Student: The target is the RusA family crossover junction endodeoxyribonuclease from Corynebacterium.

Target sequence: MTEPPISFFTEGKPAPQGSKNAYKCGNRVLLVEASKKLPAWRTAVKNEASQHIHTPQQGPISLTLTFHLPRPKTLPKKIIHMIKKPDLDKLIRSTCDALTGVAYIDDNQINQITAQKIYTPKGTPPGCHITINRTPEPTRR

Starting antibody Fv, with each chain numbered sequentially: VH: QVQLVQSGAEVKKPGASVKVSCKASGYTFTSDDMVWVRQAPGQGLEWMGDLIPSNGKTFYSENFKGRVTMTRDTSTSTVYMELSSLRSEDTAVYYCAREDYDSDSLDHWGQGTLVTVSS VL: DIQMTQSPSSLSASVGDRVTITCQASQDTENDLSWYQQKPGKAPKLLIYYADDLEDGVPSRFSGSGSGQDYTLTISSLQPEDFATYYCLQNWFYTSTFGQGTKLEIK

Modelled complex:
């Protein structure tokens, strides 16, 4: 018996999280300027998730993430697929990091992710649909 | 029909403070950030900082070293920028601009407020 | 702070010319870059956002390109009303940064 999945929509503008740690690279120190967009997105995810999840889940976690990114007004209606920045893998990273400590204790619990990014449907805000459940157990034979 | 209407020109002495207002209309005031930009005579645009109207949180340019304070009044849809310890190099046109949430860009600008600092 | 370097600082061109203006960031700005046009005595006007998205109501002769640290504004066929000063803005980091501007003048 698996618990029912938890689904919610986080309103906000999804922000990418780079993997670069620039203050010690080779034989010089690089300073990386902090982005205000990333904390805003992480806070939106954390706040919304906290309304639906009161105790972090333990065990294996499956995530489904559908990012809604703003559609330019001048983009022709025939253009369906969102194939511009921000990069999907960086959006996954920022969102999974924000869910840590709220939906699950450690992001190493996540063993399945299904994700996509789309242009926001007309009349809906940008954000991310997030579904969290336990990873299904393999069928025994 | 988004409009940003700023307060009128100011003449100040060095060491004084100035507070410029920016009244927004034609959109939901709390849905987009408000940005302040200045332009000294014959110079380029300089970002001063921004304010999130829904909670009042601000981010300021390091160039103003704690001299700038931005506030808002949600009941009047108005944002304020106060610059203290004025110097002659603070003579500029001060703009408010709406940072559109979706495009992350300054899509509407106020008319500008000239602040002149002279002894 | 992020440095935004525009090139050239000024440019002379004739009506009908193709013009390019570049903006280089000191760090990757995740394509969170916009372009503005300013005429004397007026507030700036948004042209392009997210590096290459055209603002509504802006003529299609304006286009943006680039990614990461290097961005370009192109005017494909210059019109008399296009003589102005152009600015880029990065808006990815806590501190936003304008380029120093490019003045486009009639030849």
């Amino acid at each position: 018996m698996t618990e029912p999945p938890i689904s919610f929509f986080t309103e906000g503008k999804p922000a990418p999280q780079g993997s670069k740690n620039a203050y010690k690279c080779g034989n010089r120190v690089l300073l990386v300027e902090a982005s205000k967009k990333l904390p805003a997105w992480r806070t939106a995810v954390k706040n919304e998730a906290s309304q639906h999840i009161h105790t972090p889940q333990q065990g294996p976690i499956s995530l489904t993430l559908t990012f809604h990114l703003p559609r330019p007004k001048t983009l022709p209606k025939k253009i369906i697929h969102m194939i511009k920045k921000p990069d999907l893998d960086k959006l996954i990273r920022s969102t999974c990091d924000a869910l840590t400590g709220v939906a699950y204790i450690d992001d190493n619990q996540i063993n399945q992710i299904t994700a996509q990014k789309i242009y926001t449907p007309k009349g809906t805000p940008p954000g991310c649909h997030i579904t969290i459940n336990r990873t299904p157990e393999p069928t025994r034979r | 029909q988004v409009q940003l209407v700023q307060s009128g020109a100011e003449v100040k002495k060095p060491g004084a403070s100035v507070k410029v207002s920016c009244k927004a209309s034609g959109y939901t005031f709390t849905s987009d950030d408000m940005v302040w930009v200045r332009q000294a005579p014959g110079q380029g645009l300089e970002w001063m900082g921004d304010l999130i109207p829904s909670n009042g949180k601000t981010f300021y340019s390091e160039n103003f070293k704690g001299r700038v304070t931005m506030t808002r009044d949600t009941s009047t849809s108005t944002v304020y920028m106060e610059l203290s310890s004025l110097r002659s190099e603070d003579t500029a046109v001060y703009y408010c601009a709406r940072e559109d949430y979706d495009s992350d860009s300054l899509d509407h600008w106020g008319q500008g407020t000239l602040v002149t600092v002279s002894s | 702070d992020i440095q935004m370097t525009q090139s050239p600082s000024s440019l002379s061109a004739s009506v009908g010319d193709r013009v390019t203006i570049t903006c280089q960031a000191s760090q990757d700005t995740e394509n969170d870059l916009s372009w503005y046009q300013q005429k004397p005595g007026k507030a700036p006007k948004l042209l392009i956002y997210y590096a290459d998205d055209l603002e509504d109501g802006v003529p299609s002769r304006f286009s943006g390109s680039g990614s990461g640290q290097d961005y370009t504004l192109t005017i494909s066929s210059l019109q008399p009303e296009d003589f102005a000063t152009y600015y880029c803005l990065q808006n990815w980091f806590y501190t936003s940064t304008f380029g120093q501007g490019t003045k486009l003048e009639i030849k």

Tutor: All structures here are computed, and every verdict on binding comes from a predicted score for the interface, not a measurement.

Student: What does light-chain S96G, in CDR-L3, do?

Tutor: Predicted binding is greatly reduced. Ser96 only grazes target Lys36, yet with glycine the complex cannot be placed reliably. So faint a contact hardly explains the loss; glycine may loosen the loop.

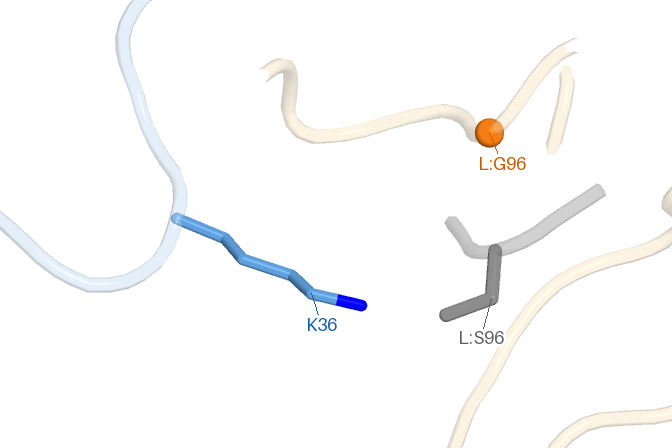
Light-chain S96G beside target Lys36, with the old side chain gray, the new one orange and target residues blue. Only one of the repeated predictions is pictured each time, with dashes for its possible hydrogen bonds; the text follows the consensus of the predictions, so the two can differ.

Student: And light-chain D52Y, in CDR-L2?

Tutor: It is far inferior by the score. Asp52 forms a salt bridge with target Lys84, while the tyrosine variant has no dependable binding mode. A bulky neutral ring probably cannot replace that charge pairing.

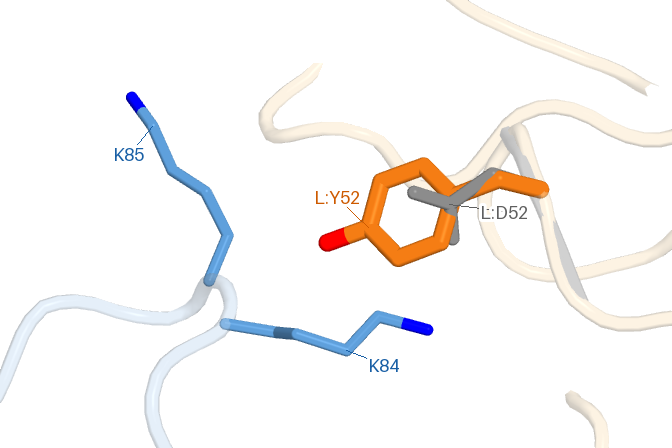
Light-chain D52Y, laid onto the earlier pose, with target Lys84 and Lys85.

Student: What about light-chain Y94W, in CDR-L3?

Tutor: Predicted binding falls sharply. Tyr94 lies against target Ala34, Ser35 and Lys36, with a backbone-to-backbone hydrogen bond to Ala34. Tryptophan leaves the docking uncertain, perhaps because its larger ring crowds this close approach.

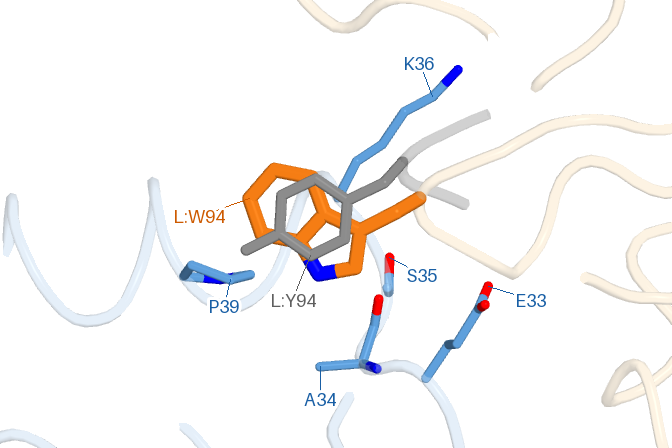
Light-chain Y94W with target Glu33, Ala34, Ser35, Lys36 and Pro39.

Student: Suppose light-chain N31Q, in CDR-L1, comes with light-chain D53F, in CDR-L2?

Tutor: The pair is much inferior by the score. Asn31 rests on target Lys85, while Asp53 sits against target Pro72 and pairs with Lys84. The variant has no trustworthy placement. Losing the acid is a plausible cause, but this round cannot separate the substitutions.

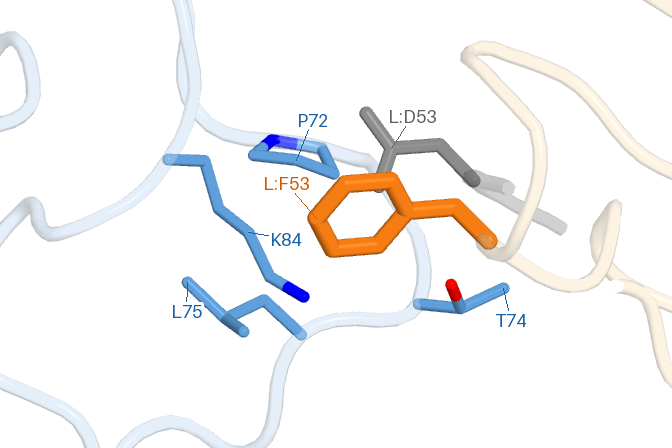
Light-chain D53F with target Pro72, Thr74, Leu75 and Lys84.

Student: How does light-chain Y94N fare?

Tutor: Predicted binding is improved. Asparagine keeps the backbone bond and packing with target Ala34, gives up tyrosine's packing on Ser35 and Lys36, and adds a hydrogen bond to the Lys36 backbone. Considering tryptophan too, a compact polar side chain seems to suit this stretch of exposed backbone. This design becomes the current lead.

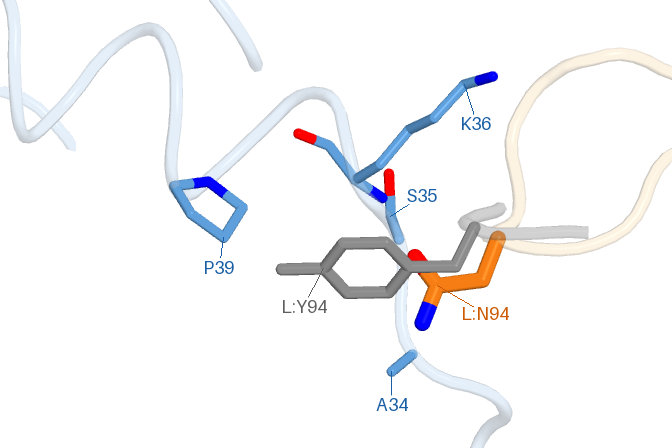
Light-chain Y94N with target Ala34, Ser35, Lys36 and Pro39.

Student: On that lead, what does light-chain W92E do in CDR-L3?

Tutor: It reduces predicted binding. Trp92 packs against target Pro16, Ser35 and Lys37. Glutamate gains a salt bridge to Lys37 and hydrogen bonds along that segment, but loses the packing on Pro16 and Lys37.

The neighbors shift too: heavy-chain Glu99 switches from target Lys37 to Lys36, heavy-chain Phe59 leaves Lys36, and light-chain Asn94 loses its backbone bond to target Ala34. The new polar contacts apparently do not repay the lost ring and this rearrangement.

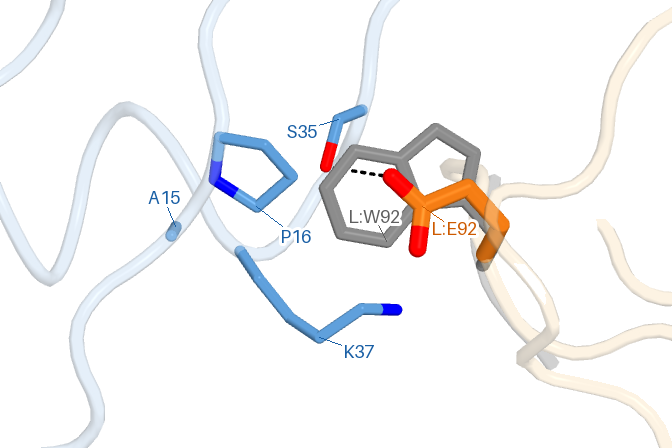
Light-chain W92E with target Ala15, Pro16, Ser35 and Lys37.

Student: What happens with light-chain D53E?

Tutor: Predicted binding drops steeply. Aspartate fits against target Pro72 while bridging to Lys84; glutamate yields no reliable complex. The charge is the same, so the extra methylene presumably spoils the fit.

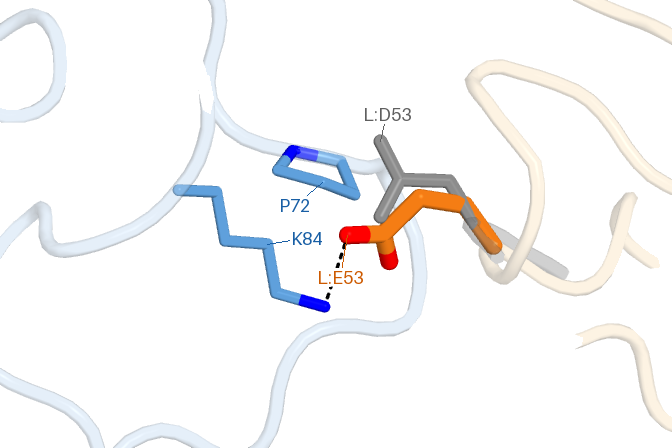
Light-chain D53E with target Pro72 and Lys84.

Student: And heavy-chain D104N, in CDR-H3?

Tutor: By the score, it is far inferior to the current lead. Asp104 forms salt bridges with target Lys13 and Lys37, and with asparagine the docking becomes uncertain. The amide has nearly the same shape, which suggests that the negative charge is what matters.

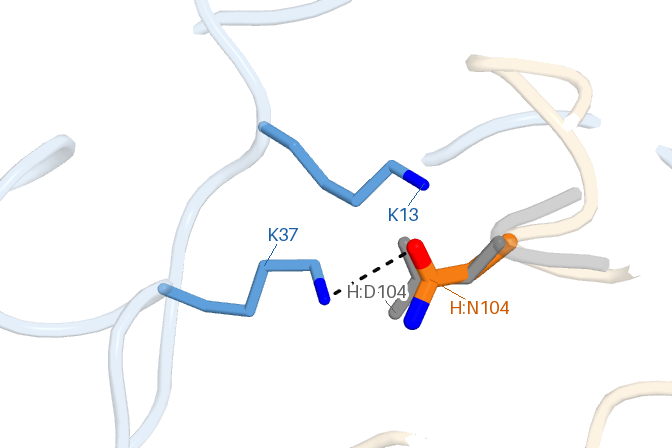
Heavy-chain D104N with target Lys13 and Lys37.

Student: What comes of heavy-chain D50G, in CDR-H2, with light-chain D32S, in CDR-L1?

Tutor: Predicted binding is essentially unchanged. Asp50 bridges to target Lys36 and Asp32 just brushes target Lys37; neither replacement keeps a lasting contact. Heavy-chain Glu99 picks up a salt bridge to Lys36, which may compensate. The current lead stays, with both aspartates.

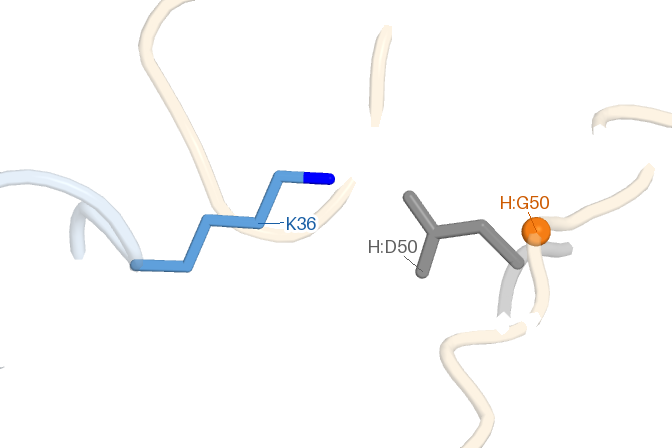
Heavy-chain D50G with target Lys36.

Student: How about heavy-chain F59L, also in CDR-H2?

Tutor: There is a large reduction in predicted binding. Phe59 lies against target Lys36, which leucine scarcely reaches, and a new hydrogen bond from light-chain Asn91 to that lysine does not rescue the design. A flat aromatic face probably supports lysine's long hydrocarbon stem better.

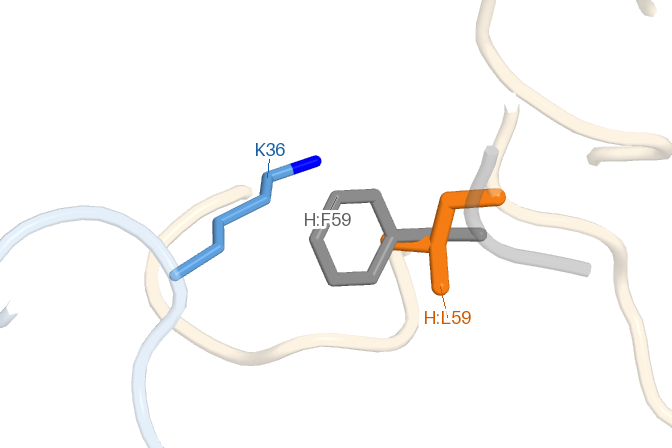
Heavy-chain F59L with target Lys36.

Student: What does light-chain Y49R do in the framework?

Tutor: It comes out far inferior by the score. Tyr49 only skims target Pro72 and Lys73, yet arginine leaves no credible docking. Those light contacts explain little, though positive charge near a lysine-rich surface may be repelled.

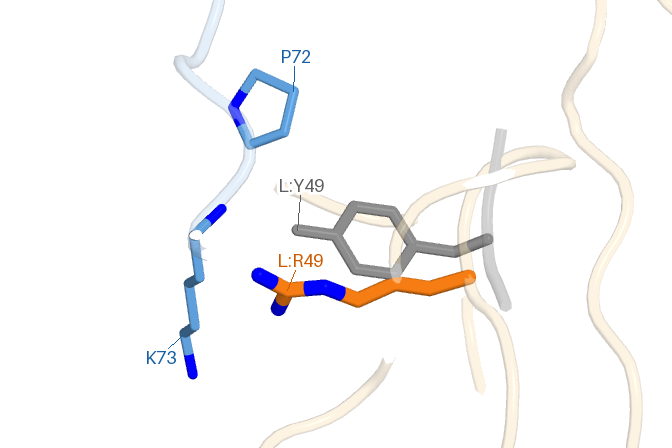
Light-chain Y49R with target Pro72 and Lys73.

Student: And light-chain D53S?

Tutor: Predicted binding is greatly reduced. Aspartate's contacts with target Pro72 and Lys84 give way to an uncertain placement. Serine is small but neutral, and glutamate is charged but longer, so the position seems to need both short reach and negative charge.

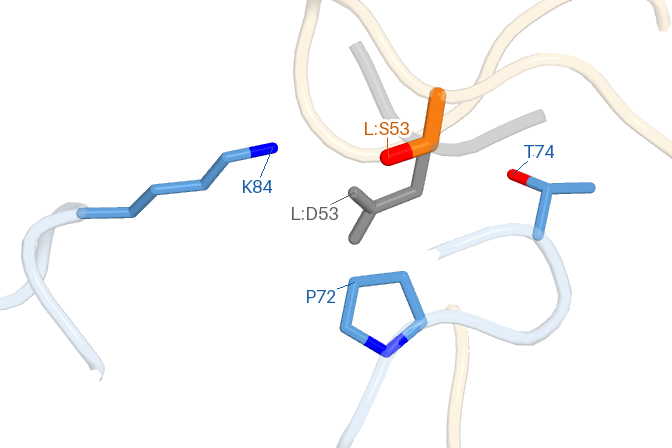
Light-chain D53S with target Pro72, Thr74 and Lys84.

Student: What about light-chain N31D together with light-chain N91G, in CDR-L3?

Tutor: Together they improve predicted binding. Asp31 rests on target Lys85 as asparagine does, now with a complementary charge, though no salt bridge appears. Asn91 makes a backbone hydrogen bond to target Lys37, which Gly91 only grazes, while light-chain Tyr50 gains a backbone hydrogen bond to target Lys84. Better electrostatics or a relaxed loop could contribute, but neither substitution is tested alone. Both join Y94N in the current lead.

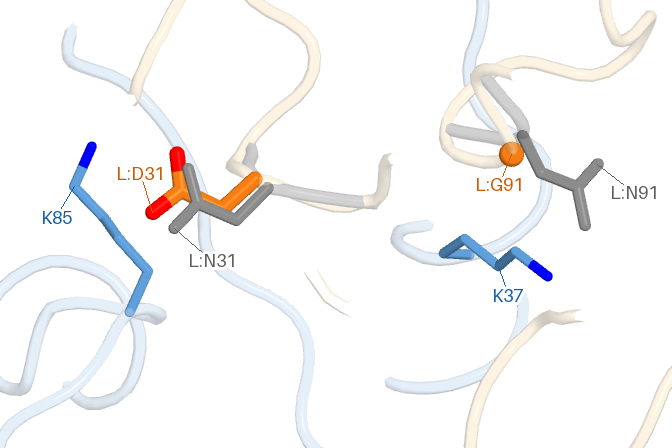
Light-chain N31D and N91G with target Lys37 and Lys85.

Student: What follows from light-chain T95Q, in CDR-L3?

Tutor: It is superior by the score and is carried forward. Neither threonine nor glutamine holds a contact with the target, so the effect looks indirect. Around target Lys37, heavy-chain Asp104 gains packing, light-chain Asp32 a salt bridge and light-chain Gly91 a backbone hydrogen bond. Glutamine may settle the loop in a way that seats this lysine better.

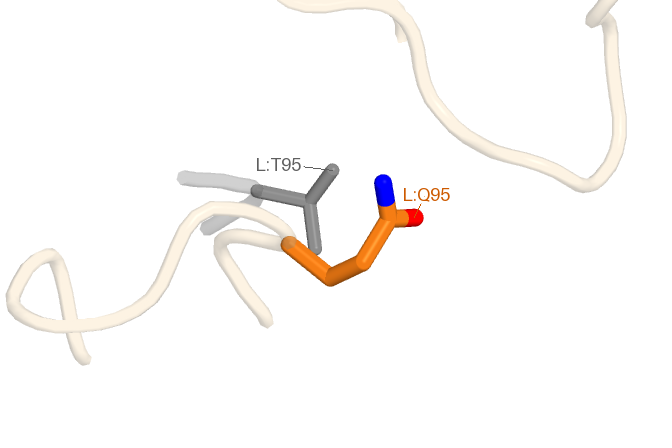
Light-chain T95Q, with no target residue near enough to be drawn.

Student: Which design is best overall?

Tutor: The one carrying light-chain N31D, N91G, Y94N and T95Q. Its predicted binding is greatly improved over the start, and its interface is modelled with confidence.

Final sequence: VH: QVQLVQSGAEVKKPGASVKVSCKASGYTFTSDDMVWVRQAPGQGLEWMGDLIPSNGKTFYSENFKGRVTMTRDTSTSTVYMELSSLRSEDTAVYYCAREDYDSDSLDHWGQGTLVTVSS VL: DIQMTQSPSSLSASVGDRVTITCQASQDTEDDLSWYQQKPGKAPKLLIYYADDLEDGVPSRFSGSGSGQDYTLTISSLQPEDFATYYCLQGWFNQSTFGQGTKLEIK

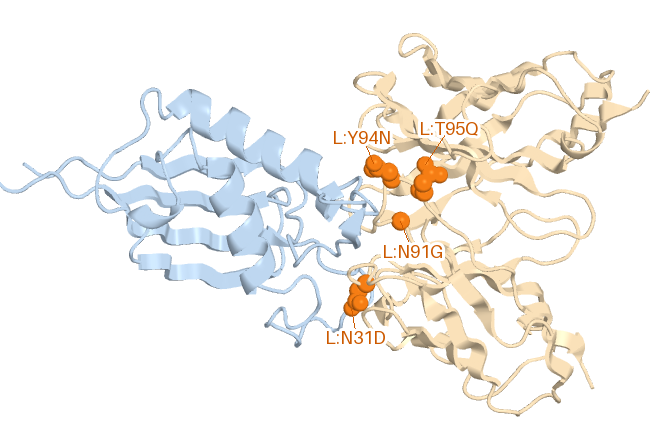
The whole final complex, with the target pale blue, the binder pale orange and side chains that differ from the start as orange spheres.

Student: So what does this target want from a binder?

Tutor: The predictions favor well-placed acids facing its lysines. Heavy-chain Asp104 pairs with target Lys13 and Lys37, and light-chain Asp52 and Asp53 with target Lys84. Heavy-chain Glu99 and light-chain Asp32 also meet Lys37, although Asp32 and heavy-chain Asp50 can be replaced together at little predicted cost in an earlier lead.

They also favor aromatic packing, from light-chain Trp92 on target Pro16 and Lys37 and from heavy-chain Phe59 on target Lys36, with a compact, polar light-chain Asn94 bonding to the target backbone at Ala34 and Lys36. Light-chain Asp31 with Gly91, and Gln95, are favored for less certain reasons.

They disfavor neutralizing the key aspartates or losing either of those rings, and, in the light chain, lengthening Asp53 or placing tryptophan at 94, glycine at 96 or arginine at 49.